Single replacements in a helical minibinder against a toxin-antitoxin translational repressor

The target is the cytotoxic translational repressor of a toxin-antitoxin stability system from candidate-phyla bacteria. Its binding site spans strands, loops and helices, and combines a cluster of basic side chains with hydrophobic patches. Every structure and binding outcome described here comes from prediction rather than measurement.

Target sequence: MNFRIKYHDAVCRFDVPKLPKSIGKRIKFAIEEKLMTEPAKFGKPLRRSLKGYRKLRVGDYRIVFRIEGDSVLIFAIEHRSRVYLKITKRSSLDHSIASMDRLLDKIDTSKLPSAKEQFKDI

Starting binder, 69 residues: DEEEEEEEIEDLALQILILRRMLRSLERSDDAGSPEFKRMKKEIKRELKRAFRKLRRALRRLARRRRRQ

The binder has two helices. Helix 1 runs past the target's basic Lys55, Arg62 and Arg80 and over its strands, while helix 2 lies mainly against the target's helical stretch from Leu93 to Ile107. Each mutant is compared with the parent sequence, meaning the best design up to that point.

Against the parent sequence, the mutant with valine in place of Arg20 ties on predicted affinity. This helix 1 arginine rests against the target's Leu112, Ser114 and Gln118 and hydrogen-bonds to Gln118 and the Pro113 backbone. Valine only grazes the target's Ala115, so those contacts appear to contribute little. Arg20 is retained.

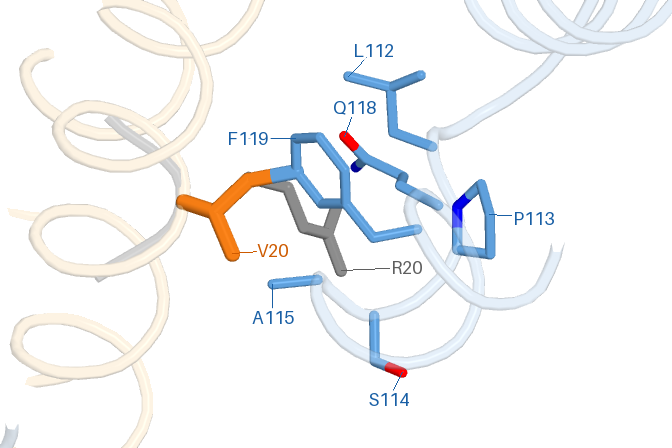
Valine (orange) in place of Arg20 (gray), with target residues in blue, including Leu112, Pro113, Ser114, Ala115 and Gln118. These views use one predicted model apiece and draw its polar contacts as dashes; some don't hold up in repeat predictions, and the text doesn't count them.

When introduced into helix 1, lysine in place of Arg24 has no predicted effect on binding. Arginine touches the target's Ser114, whereas lysine keeps the charge but finds no lasting partner. This contact also seems dispensable, and the parent sequence stands.

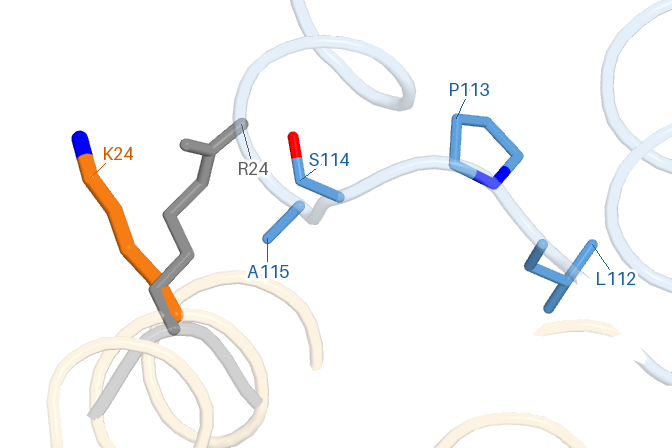
Lysine in place of Arg24, near the target's Leu112 through Ala115.

Alanine in place of Asp11 likely gives a poorer binder than the parent sequence. From helix 1, the aspartate packs against the target's Leu46 and Arg47, hydrogen-bonds to the Arg47 backbone and forms a salt bridge with Lys55. Alanine does none of this, and the binder's Glu7 and Glu10 also lose their bridges to Lys55. The short acidic side chain probably anchors this end of the helix to the basic surface, so Asp11 stays.

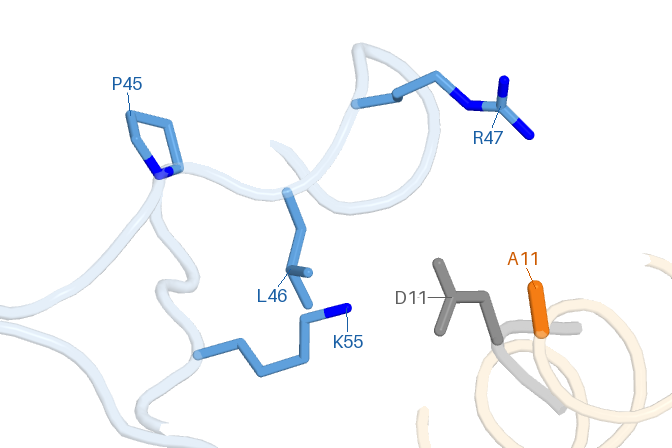
Alanine in place of Asp11, with the target's Pro45, Leu46, Arg47 and Lys55.

The mutant with arginine in place of Leu23, in helix 1, is predicted to match the parent sequence in affinity. Leucine hardly reaches the target's Leu112, while arginine lies against Ser114. Small gains on helix 2 come with a possible repulsion between the binder's Arg24 and the target's Lys116. The replacement is not kept.

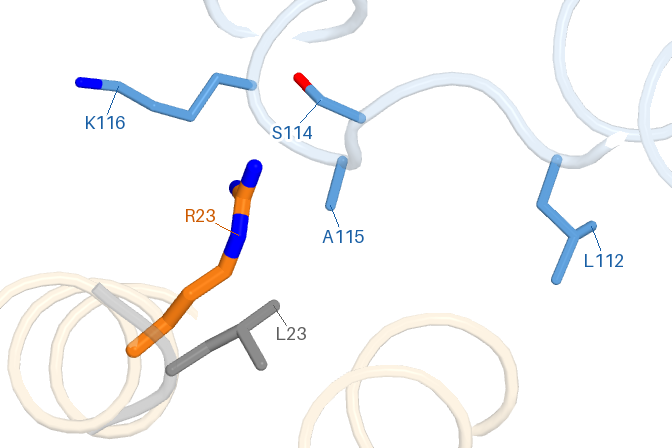
Arginine in place of Leu23, beside the target's Leu112, Ser114, Ala115 and Lys116.

Arginine in place of Glu10, also in helix 1, leaves modelled binding about the same. Glutamate forms salt bridges with the target's Lys55, Arg62 and Arg80. Arginine gives these up and brings a like charge near Arg80, but it packs against Arg80 and Tyr84 and hydrogen-bonds to Ser81, while the binder's Glu7 gains a bridge to Arg80. Tolerance of a charge reversal suggests that the original bridges are worth less than they appear. The parent sequence is unchanged.

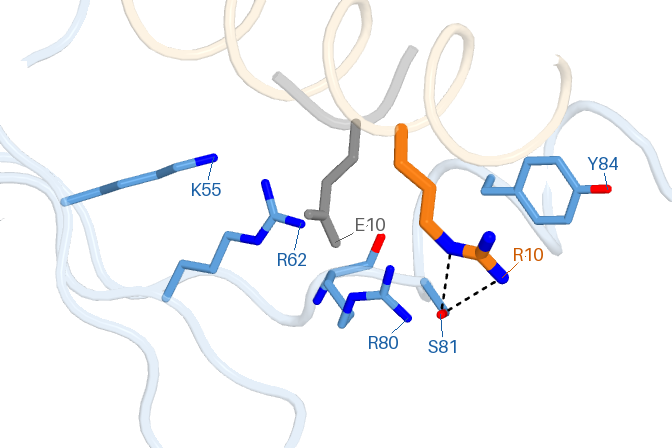
Arginine in place of Glu10, among the target's Lys55, Arg62, Arg80, Ser81 and Tyr84.

With tyrosine in place of Arg21, the binder is expected to be weaker than the parent sequence. This helix 1 arginine packs against the target's His8, Ala10 and Ala76, pairs with Asp15 and hydrogen-bonds to the Phe75 backbone. Tyrosine keeps only the Ala10 contact. The pocket seems to need a long, positively charged hydrogen-bond donor, and Arg21 is retained.

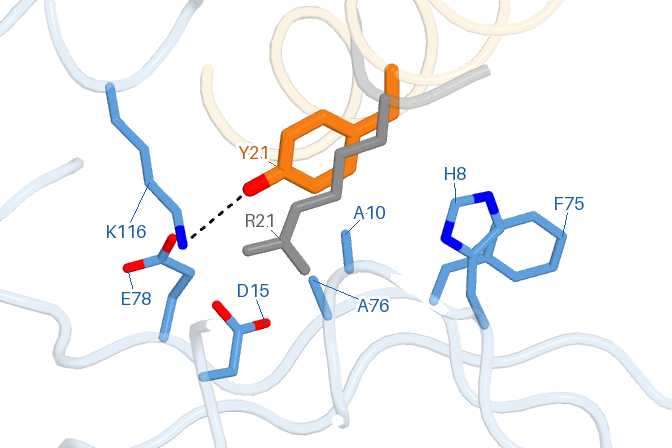
Tyrosine in place of Arg21, with the target's His8, Ala10, Asp15, Phe75 and Ala76.

Against the parent sequence, glutamine in place of Arg28 draws level on computed affinity. It removes a positive charge in helix 1 that sits near the target's Arg13, but makes no stable contact of its own. Any repulsion there is probably mild, and the replacement is not adopted.

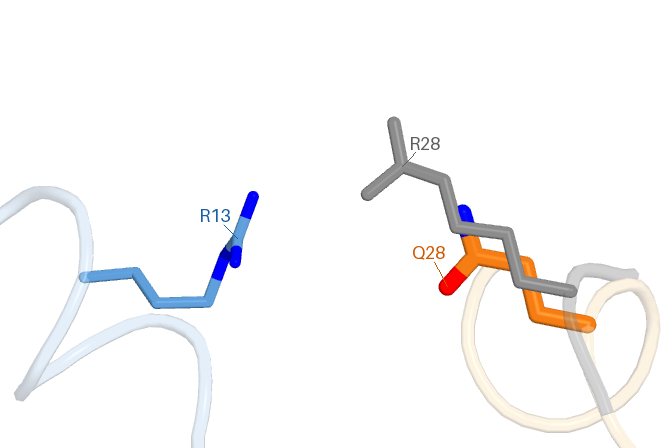
Glutamine in place of Arg28, near the target's Arg13.

When introduced into helix 2, methionine in place of Glu47 improves predicted binding. Both side chains pack against the target's Leu50, so the contacts alone do not explain the gain. A flexible nonpolar side chain plausibly suits a leucine neighbour better than a carboxylate, which is costly to shield from water. This mutant becomes the parent sequence.

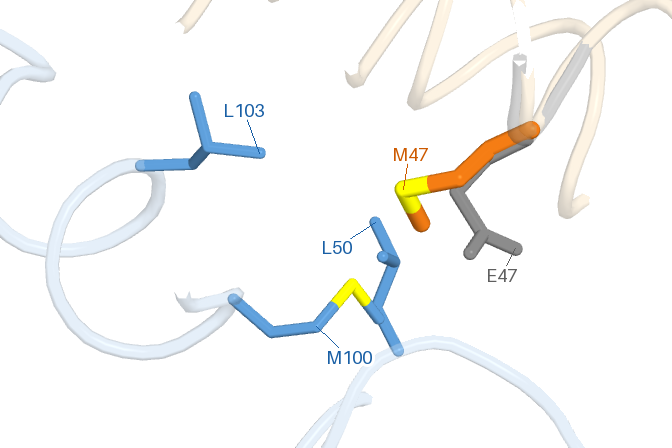
Methionine in place of Glu47, with the target's Leu50, Met100 and Leu103 and the old binder overlaid on the new pose.

Tyrosine in place of Arg21, now alongside Met47, likely gives a far poorer binder than the parent sequence. The binder shifts, and the ring packs against the target's Ala10, Phe75 and Ala76 and hydrogen-bonds to Asp15. Even so, the salt bridge and the bond to the Phe75 backbone are lost. Both tyrosine mutants lack these interactions, which suggests that aromatic packing cannot substitute for them. Arg21 stays.

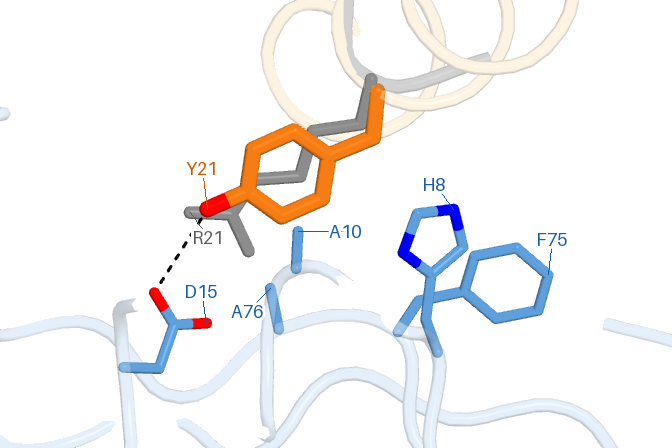
Tyrosine in place of Arg21, with the target's His8, Ala10, Asp15, Phe75 and Ala76 and the old binder overlaid on the new pose.

The mutant with arginine in place of Met40 ties with the parent sequence on predicted affinity. Neither side chain at this helix 2 position holds a contact with the target, which may explain why the added charge matters little. The pose moves, and Met40 is retained.

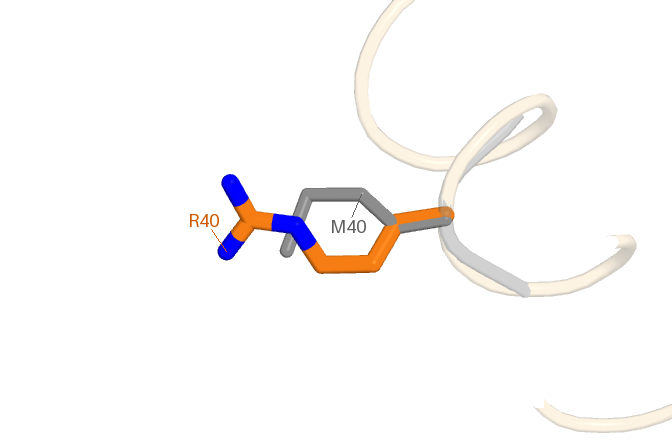
Arginine in place of Met40, with the old binder overlaid on the new pose and no target residue near enough to draw.

Leucine in place of Lys54, in helix 2, has no appreciable effect on modelled binding, although the pose shifts. Like the lysine, it makes no persistent contact, so its hydrophobic surface apparently has nothing to cover. It is not carried forward.

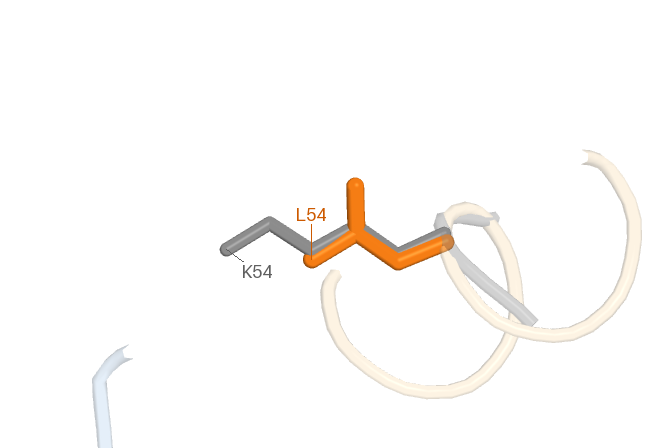
Leucine in place of Lys54, with the old binder overlaid on the new pose and no target residue within drawing range.

Valine in place of Ile18 is likely on par with the parent sequence. Isoleucine in helix 1 packs against the target's Leu50, Tyr53 and Val64. In a shifted pose, the smaller valine keeps Tyr53 and Val64 and exchanges Leu50 for Phe75. This hydrophobic patch seems to accept either branched side chain, and Ile18 stays.

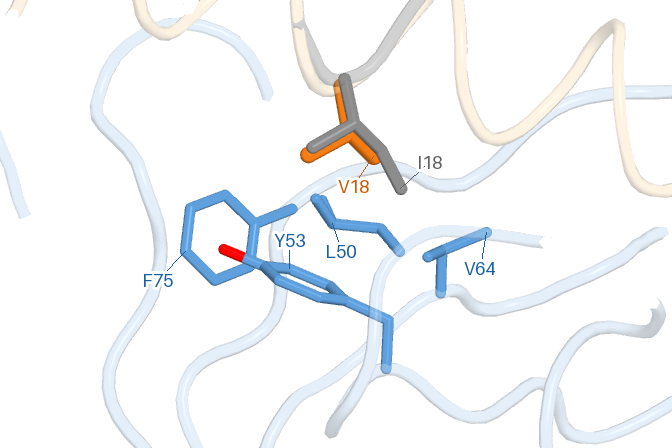
Valine in place of Ile18, with the target's Leu50, Tyr53, Val64 and Phe75 and the old binder overlaid on the new pose.

Against the parent sequence, isoleucine in place of Glu43 is predicted to tie on affinity. The pose shifts, but neither residue engages the target steadily from this part of helix 2. Unlike the nonpolar replacement at position 47, this one has no packing partner, and it is not kept.

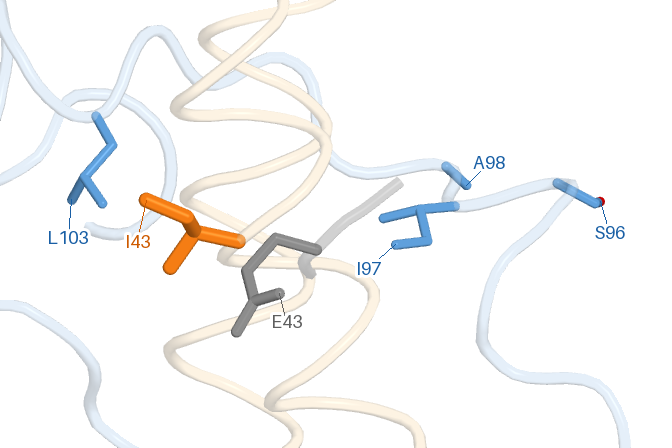
Isoleucine in place of Glu43, with the target's Ser96, Ile97, Ala98 and Leu103.

When introduced into helix 2, asparagine in place of Glu36 leaves expected binding about the same. Neither side chain has a regular partner on the target. The binder shifts and Met47 loses its contact with the target's Leu50, so that contact may not be the whole reason methionine helps. Glu36 is retained.

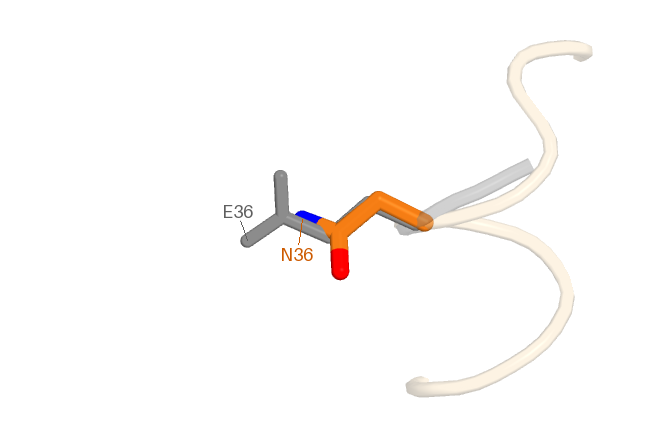
Asparagine in place of Glu36, with the old binder overlaid on the new pose and no target residue close enough to show.

Arginine in place of Glu43 likely gives a binder equal to the parent sequence. The pose moves again, with no lasting contact from either side chain. Acidic, nonpolar and basic residues all fare alike here, consistent with a position outside the interface, and the glutamate stays.

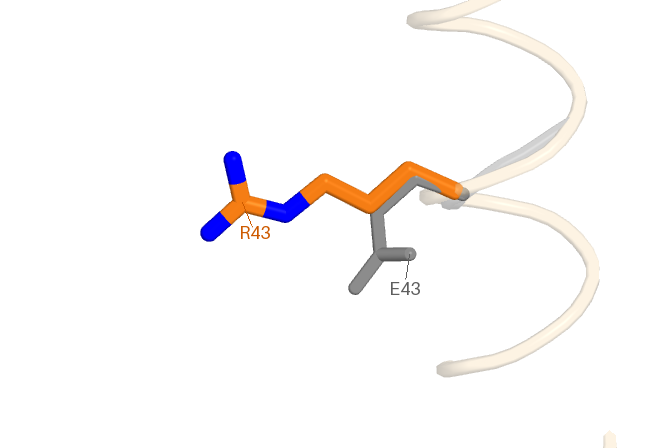
Arginine in place of Glu43, with the old binder overlaid on the new pose and no target residue near enough to draw.

Against the parent sequence, the mutant with alanine in place of Glu10 wins on predicted affinity. The salt bridges from this position to the target's Lys55, Arg62 and Arg80 disappear, and alanine simply packs against Arg80. As the binder shifts, its Glu7 takes over the bridges to Arg62 and Arg80, and its Leu17 gains the target's Ile87. The small side chain may let the helix settle while a neighbour supplies the charge. Arginine here also allowed Glu7 to reach Arg80, but its bulk and positive charge may have offset any benefit. Alanine is carried forward.

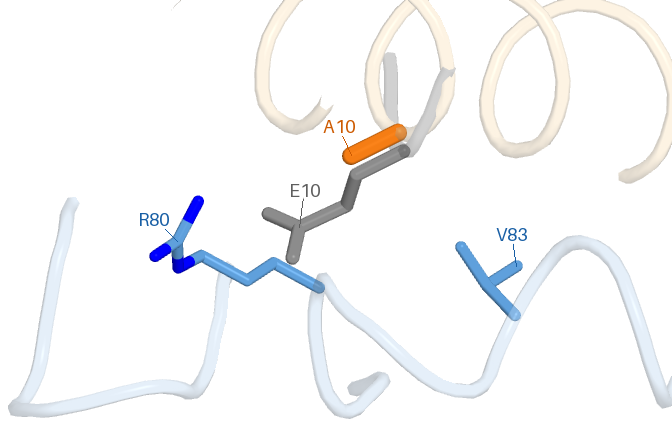
Alanine in place of Glu10, with the target's Arg80 and Val83 and the old binder overlaid on the new pose.

The best design overall carries methionine in place of Glu47 and alanine in place of Glu10. It is predicted to bind better than the starting design, and its interface is modelled with confidence.

Final binder: DEEEEEEEIADLALQILILRRMLRSLERSDDAGSPEFKRMKKEIKRMLKRAFRKLRRALRRLARRRRRQ

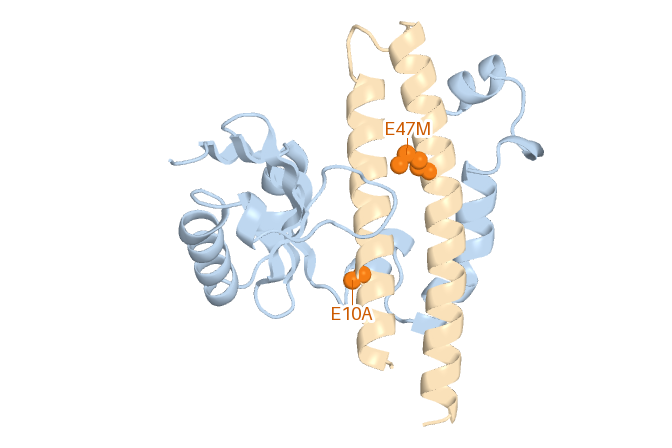
The whole final complex, with the target in pale blue, the binder in pale orange and the side chains that differ from the start as orange spheres.

For this target, the predictions favor a binder with aspartate at position 11, facing the target's Lys55, and arginine at position 21, reaching the target's Asp15 and Phe75 backbone. They favor a small residue at position 10, with acidic neighbours such as Glu7 meeting the target's basic cluster. Position 18 suits a branched hydrophobic side chain, and position 47 favors methionine over glutamate near the target's Ser49 and Leu50. The binder's Leu14, Phe52 and Leu59 supply further nonpolar packing, and its Lys49 and Arg56 pair with the target's Asp108 and Asp101, although these positions remain untested. The replacements to avoid are alanine at position 11 and tyrosine at position 21. Those tried at the binder's edge or away from the interface bring no predicted gain.